# Designing a nanobody against a Butyricimonas phage-associated protein

The landmark of this site is a loop tyrosine, with a lysine next door and a glutamate on the nearby helix. It belongs to a putative phage-associated protein from Butyricimonas faecihominis, and our binder is a 121-residue nanobody.

Target sequence: MKSEAIALANYFVDLAKRDNKPLRQWGLMKRVYITYGFYLALYDKSILDPTVDRVEAWDKGPVITTVQEQFKYYKGDITGKASIGDETPELTDNSVKAVADMVWKRYTGYTDQQLVDLLHREGTPWSLCYRKGANATIPDLYTKTYYLKIVENLRARKANEQ

Starting nanobody: EVQLVESGGGLVQAGGSLRLSCAASGRINDKYDMGWFRQAPGKERTFVARIKLRSGTTYYADSVKGRFTISRDNAKNTVYLQMNSLKPEDTAIYYCAANENRRSDDNEFYWGQGTQVTVSS

The two are predicted to dock like this:
Amino acid sequence: MKSEAIALANYFVDLAKRDNKPLRQWGLMKRVYITYGFYLALYDKSILDPTVDRVEAWDKGPVITTVQEQFKYYKGDITGKASIGDETPELTDNSVKAVADMVWKRYTGYTDQQLVDLLHREGTPWSLCYRKGANATIPDLYTKTYYLKIVENLRARKANEQ
Amino acid sequence: EVQLVESGGGLVQAGGSLRLSCAASGRINDKYDMGWFRQAPGKERTFVARIKLRSGTTYYADSVKGRFTISRDNAKNTVYLQMNSLKPEDTAIYYCAANENRRSDDNEFYWGQGTQVTVSS
Repeated sequence: MKSEAIALANYFVDLAKRDNKPLRQWGLMKRVYITYGFYLALYDKSILDPTVDRVEAWDKGPVITTVQEQFKYYKGDITGKASIGDETPELTDNSVKAVADMVWKRYTGYTDQQLVDLLHREGTPWSLCYRKGANATIPDLYTKTYYLKIVENLRARKANEQ
Repeated sequence: EVQLVESGGGLVQAGGSLRLSCAASGRINDKYDMGWFRQAPGKERTFVARIKLRSGTTYYADSVKGRFTISRDNAKNTVYLQMNSLKPEDTAIYYCAANENRRSDDNEFYWGQGTQVTVSS
């Protein structure tokens, strides 16, 4: 699958503008990572290309390195999309959009720090991989396994409500 | 420590051009990115353009793409911002910035003092 990381980041910039919601680096990064995690669980496929994208455990949580490279210069609100060369990547896969929409809705009330705290909890993929200064890789399997459990719990709750 | 000195700001009519310069000194090397941000009155400082000193790869905000060009002279540790087809909306204080590109959440930015660009209609 062609990497959708930058296109997904740009999609969240669009959603933030649509909803008149401030979006900053950490919040953007964590929403992209969470979407990547749900997509692994729901579709058993990665939205990333391992030849260009890395998923790493940094001090403030999971980082997708290609997204970090594009957005690291925003000190405040992100006011524009990222480009690769002359192109501004856009999502073309409706399944990725659907998961991104779900993630946006699910975490719309979270602050950046609350997203960081969520991803730092014991037992998360980040917590299993993090070593200070190492920028350790977070394997897809760790992320997939974690988000499979979340998906299973959500499905169980929905079944009980019917 | 890195020190940044901007020059080249001024007053220009819409449609005109300006060229900003930023000279870097101190502990700078080719692993740094350098670039430009701008701040209009009452607004947050926003990204304009940047260049990777090692590769020469450039990045632009959508609002300036096609009109502004960033370039470098690594021998002088200097970057330039050529601003063409200027609009009143480009009016701002322009700040040079440098970033070491450490793979860390705590990446340090160095800032210049800023240079005023005013574009009259």

All structures and binding changes here are computed, not measured. Numbering runs sequentially along each chain, without an antibody scheme. Each candidate is built on and compared with the working design, meaning the best so far.

## Contacts from target Glu56 to Lys72

The variant with histidine in place of the binder's Arg103 is predicted to show weaker binding than the working design. This CDR3 arginine forms a salt bridge with target Glu56 and rests against Trp58 and Asn135, and its backbone hydrogen-bonds to the latter. The candidate has no reliable pose, but histidine is shorter and mostly neutral, so losing the salt bridge is a plausible cost.

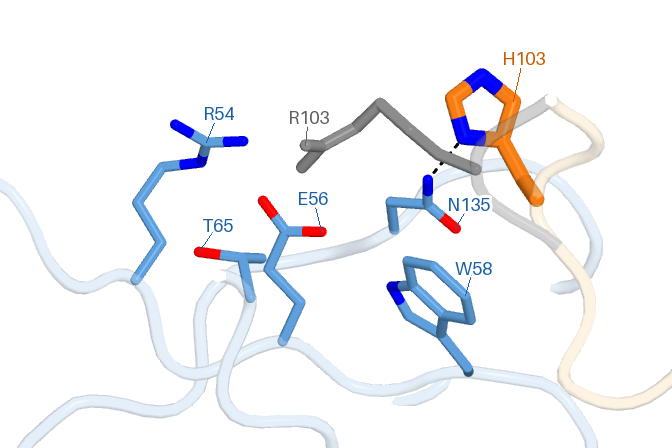
Histidine (orange) in place of Arg103 (gray), with target residues in blue, including Glu56, Trp58 and Asn135. Here and below, any dashes link polar atoms that lie close in one sampled model; the text goes by what most predictions agree on, which may be fewer bonds.

With serine in place of Asp33 and histidine in place of Tyr59, the binder is predicted to underperform the working design. Asp33, in CDR1, pairs with target Lys72 and hydrogen-bonds to Tyr73, the landmark tyrosine. Tyr59, in CDR2, leans on target Gln70. Serine gives up the charge and histidine shrinks the ring, but the new pose is uncertain and neither substitution can be singled out here.

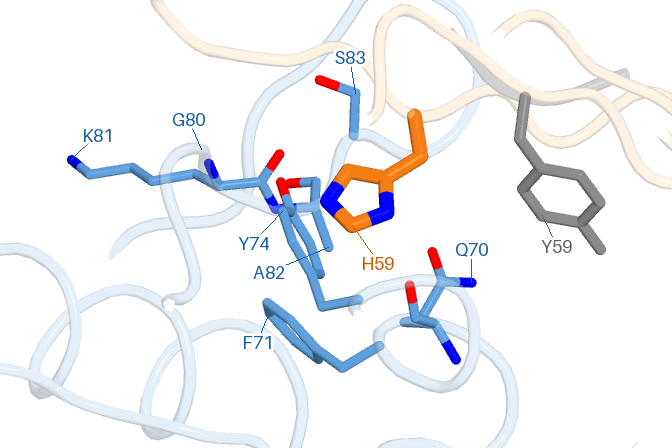
Histidine in place of Tyr59, near target Gln70, Phe71 and Tyr74.

The predicted affinity with histidine in place of Tyr59 alone trails that of the working design. Again no dependable pose emerges, though a smaller, more polar ring may cover target Gln70 less well. This substitution is enough to hurt, which leaves the effect of serine at 33 unknown.

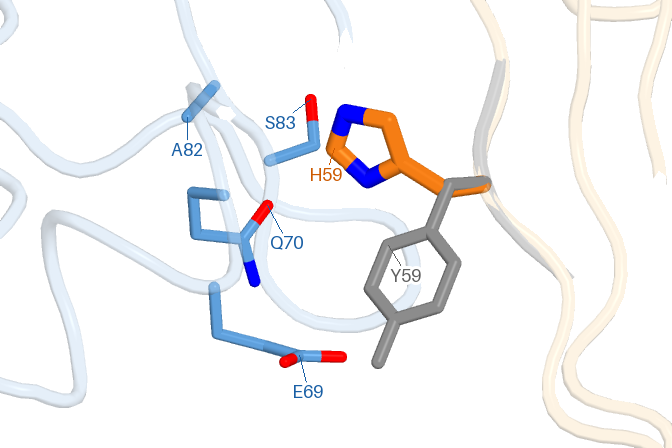
Histidine in place of Tyr59, overlaid on the earlier design's pose beside target Glu69 and Gln70.

For lysine in place of Arg50, in CDR2, we'd expect weaker binding than the working design's. The arginine bridges to target Glu69, hydrogen-bonds to its backbone and lies against Tyr73, although it also sits near the positive Lys72. Lysine's placement is unresolved. It keeps the charge but lacks arginine's flat end, which may matter beside an aromatic ring.

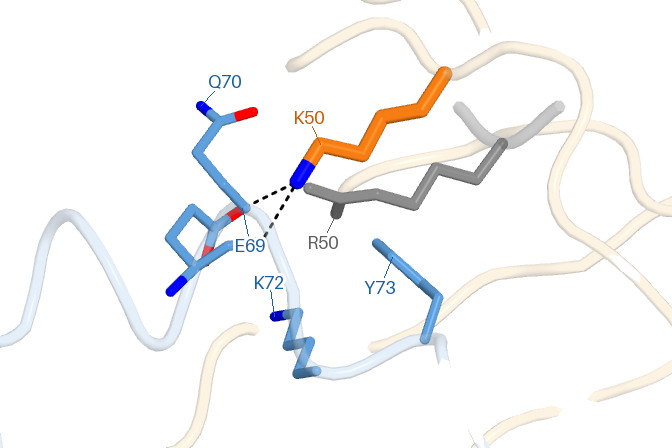
Lysine in place of Arg50, with target Glu69, Lys72 and Tyr73.

Carrying threonine in place of Asn101, the binder is predicted to bind worse than the working design. This CDR3 asparagine hydrogen-bonds to target Lys72. Threonine's shorter, branched side chain might not reach, though there is no trustworthy pose to check. The starting sequence remains the working design.

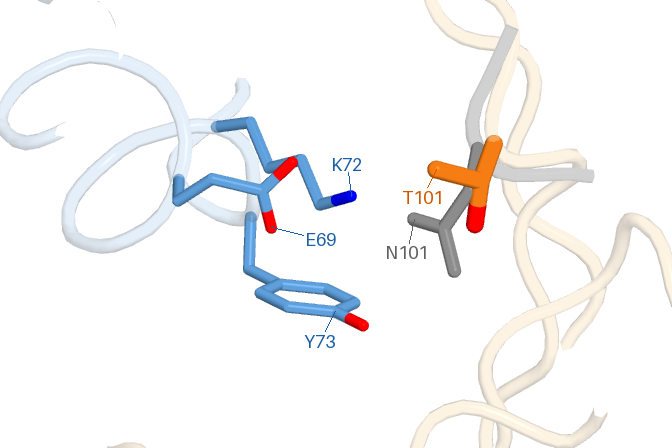
Threonine in place of Asn101, near target Lys72 and Tyr73.

## Around target Tyr73 and Trp58

The variant with aspartate in place of Asn99, in CDR3, is predicted to show stronger binding than the working design. Asparagine only touches target Tyr73. Aspartate keeps that contact, adds a hydrogen bond to the tyrosine and forms a salt bridge with Lys72. The likely benefit is a complementary charge with almost no change in shape. Asp99 is carried forward.

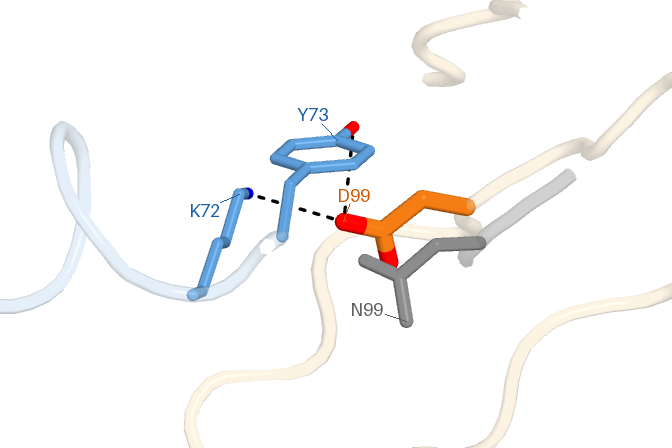
Aspartate in place of Asn99, with target Lys72 and Tyr73.

With tyrosine in place of Asp105, the binder is predicted to fall far below the working design. This CDR3 aspartate nestles against target Trp58 and Lys60 and hydrogen-bonds to the backbone of Asp59 and Lys60. The candidate cannot be placed with confidence, but a bulky ring is unlikely to reproduce such short-range bonds.

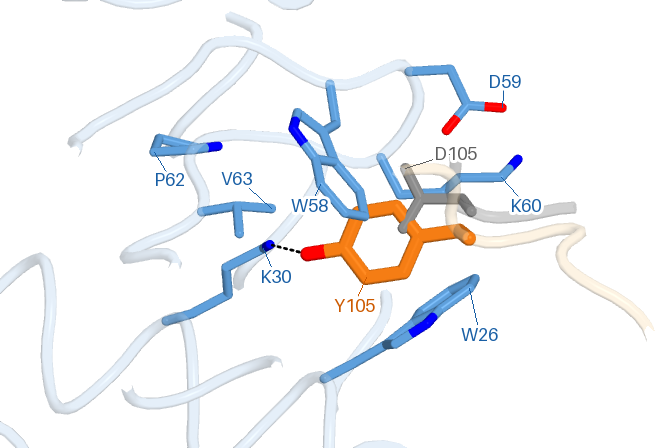
Tyrosine in place of Asp105, among target Trp26, Trp58, Asp59 and Lys60.

The predicted affinity conferred by phenylalanine in place of Arg50 exceeds that of the working design. The bonds to target Glu69 disappear, along with the positive charge near Lys72, leaving a ring against Tyr73. Binder Tyr59 now touches that tyrosine too, while Asp33 and Asp99 stop packing against it. Aromatic contact and reduced repulsion may outweigh the lost salt bridge. Phe50 joins the working design.

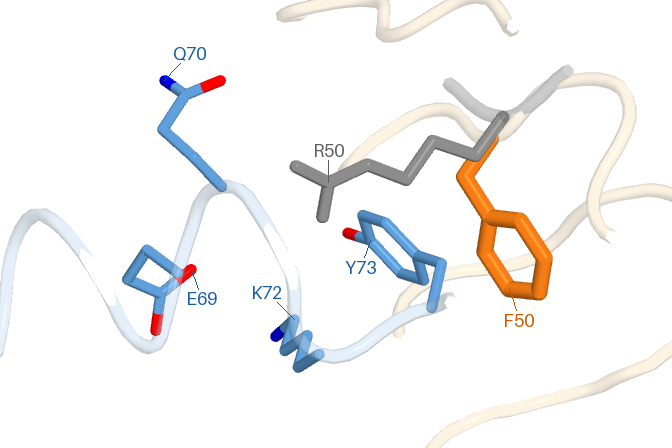
Phenylalanine in place of Arg50, with target Glu69, Lys72 and Tyr73.

For tryptophan in place of Ser104 together with glutamine in place of Phe109, both in CDR3, we'd expect far weaker binding than the working design's. Ser104 only grazes target Trp58, while Phe109 rests on Tyr73 and Lys75. Tryptophan could crowd the loop and glutamine removes a hydrophobic surface, but with both changed and no credible pose, the cause stays open.

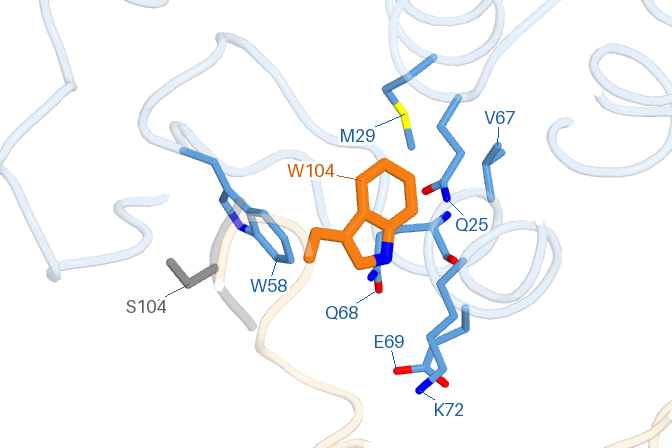
Tryptophan in place of Ser104, overlaid on the earlier design's pose near target Gln25, Trp58 and Gln68.

Carrying valine in place of Asn107 and leucine in place of Phe109, the binder is predicted to bind better than the working design. Asn107 has no consistent target contact, whereas valine sits against Lys72 and Tyr73 and its backbone hydrogen-bonds to Lys75. Leucine keeps the contact with Tyr73 but lets go of Lys75.

Elsewhere in the binder, Asp99 packs against and hydrogen-bonds to target Tyr73, and the Asp105 backbone gains a bond to Trp26. Phe47 loses touch with target Tyr74, and Tyr59 with Tyr73. CDR3 may be seating better overall, though neither substitution can take the credit alone. Both are kept.

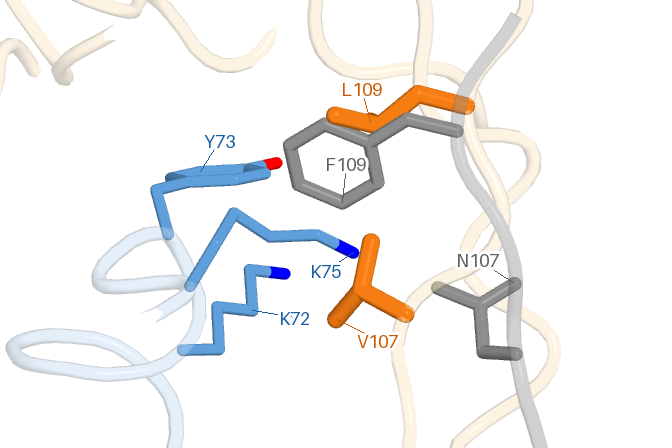
Valine in place of Asn107 and leucine in place of Phe109, with target Lys72, Tyr73 and Lys75.

## Binder position 105 and the target's Asp59–Lys60 backbone

The variant with isoleucine in place of Asp105 is expected to show far weaker binding than the working design. Isoleucine touches target Trp26, Asp59 and Lys60, but loses the Trp58 contact and the hydrogen bonds to Trp26 and the loop backbone. Removing the negative charge near Asp59 apparently does not compensate.

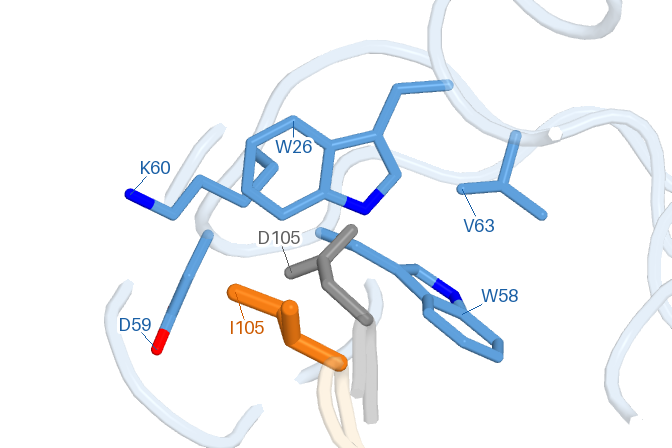
Isoleucine in place of Asp105, with target Trp26, Asp59 and Lys60.

With leucine in place of Asp105, the binder is predicted to underperform the working design by a wide margin. Leucine finds hydrophobic neighbours in target Trp26, Trp58 and Val63, yet makes none of aspartate's hydrogen bonds. Binder Arg103 also loses its backbone bond to target Asn135. Taken with tyrosine and isoleucine, this suggests that the position needs a compact hydrogen-bond acceptor despite the nearby tryptophans.

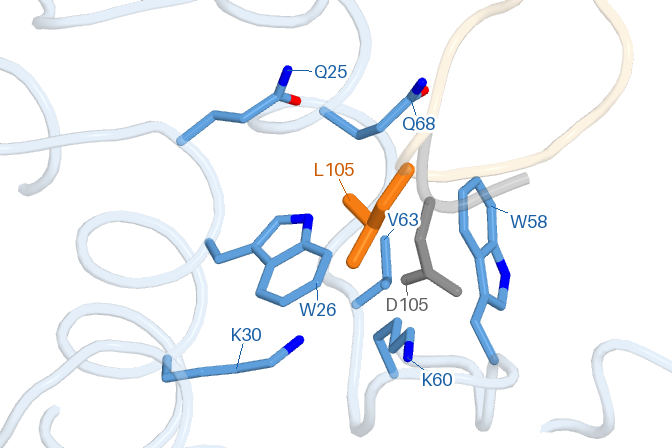
Leucine in place of Asp105, with target Trp26, Trp58 and Val63.

## Binder position 50, between target Glu69 and Tyr73

The predicted affinity with tyrosine in place of Phe50 falls short of the working design's. Tyrosine keeps the contact with target Tyr73, touches Lys72 and hydrogen-bonds to Glu69 and its backbone. Framework Phe37 loses contact with target Lys75. These contacts don't readily explain the decline, and the added hydrogen bonds bring no net predicted gain.

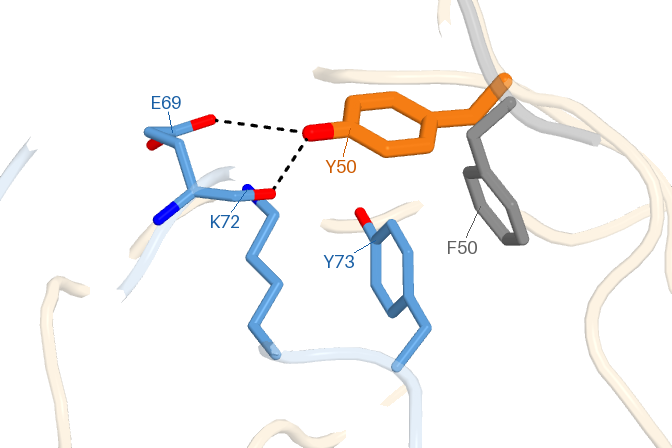
Tyrosine in place of Phe50, with target Glu69, Lys72 and Tyr73.

For arginine in place of Phe50, we'd expect binding on par with the working design's. The original bonds to target Glu69 return, as does the like charge near Lys72. Meanwhile binder Asp33 loses its bonds to Lys72 and Tyr73, and Phe37 leaves Lys75. Gains and losses seem to cancel, so phenylalanine's earlier advantage may depend on the surrounding CDR3 sequence. Phe50 stays.

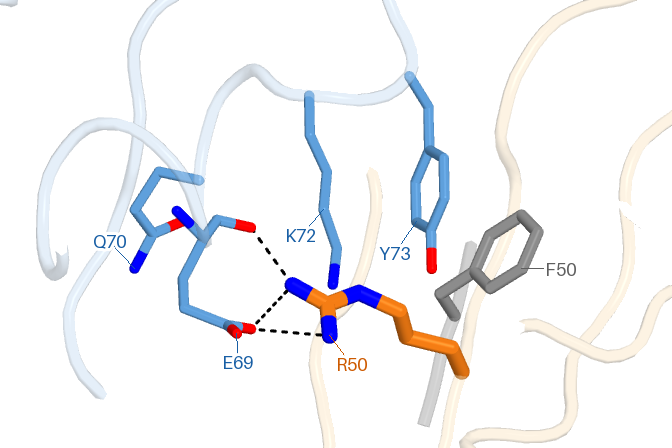
Arginine in place of Phe50, with target Glu69, Lys72 and Tyr73.

Carrying valine in place of Phe50, the binder is predicted to bind worse than the working design. Valine still touches target Tyr73, but Asp33 and Phe37 lose the same contacts as with arginine, with no Glu69 bridge in return. A small hydrophobic group probably covers too little of the ring.

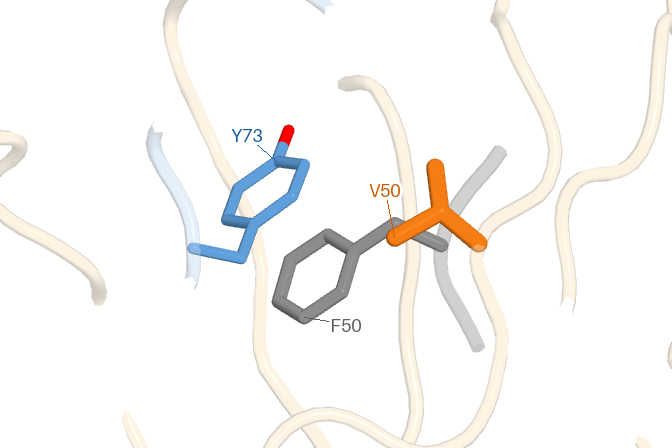
Valine in place of Phe50, beside target Tyr73.

## The whole interface

The best design combines Phe50, Asp99, Val107 and Leu109. It is predicted to bind far better than the starting nanobody, with moderate confidence in the modelled interface.

Final nanobody: EVQLVESGGGLVQAGGSLRLSCAASGRINDKYDMGWFRQAPGKERTFVAFIKLRSGTTYYADSVKGRFTISRDNAKNTVYLQMNSLKPEDTAIYYCAADENRRSDDVELYWGQGTQVTVSS

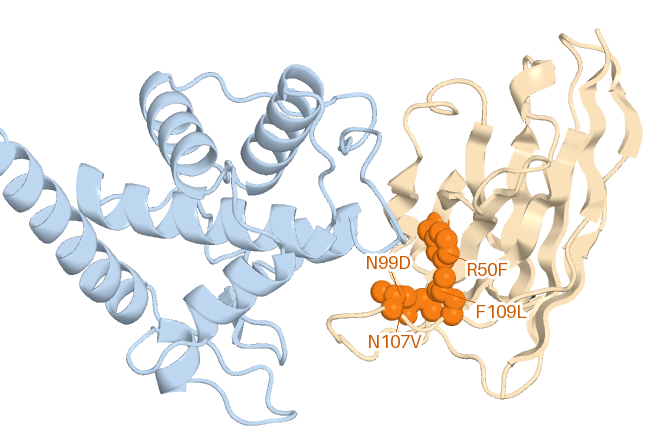
The final complex, with the target pale blue, the binder pale orange and the substituted side chains as orange spheres.

The predictions favor surrounding target Tyr73 with hydrophobic side chains while offering Lys72 polar partners. On the binder, that means phenylalanine at 50, valine and leucine as a pair at 107 and 109, aspartate at 99 alongside Asp33, and asparagine at 101. Arginine at 50 does about as well in the final background, whereas lysine, tyrosine and valine each fare worse where tried.

They also favor keeping Arg103 for target Glu56 and Tyr59 for Gln70, with histidine a poor replacement for either. Above all, they favor Asp105 against the target's Asp59–Lys60 backbone. The changes to avoid most are a larger, hydrophobic side chain there and the combination of tryptophan at 104 with glutamine at 109.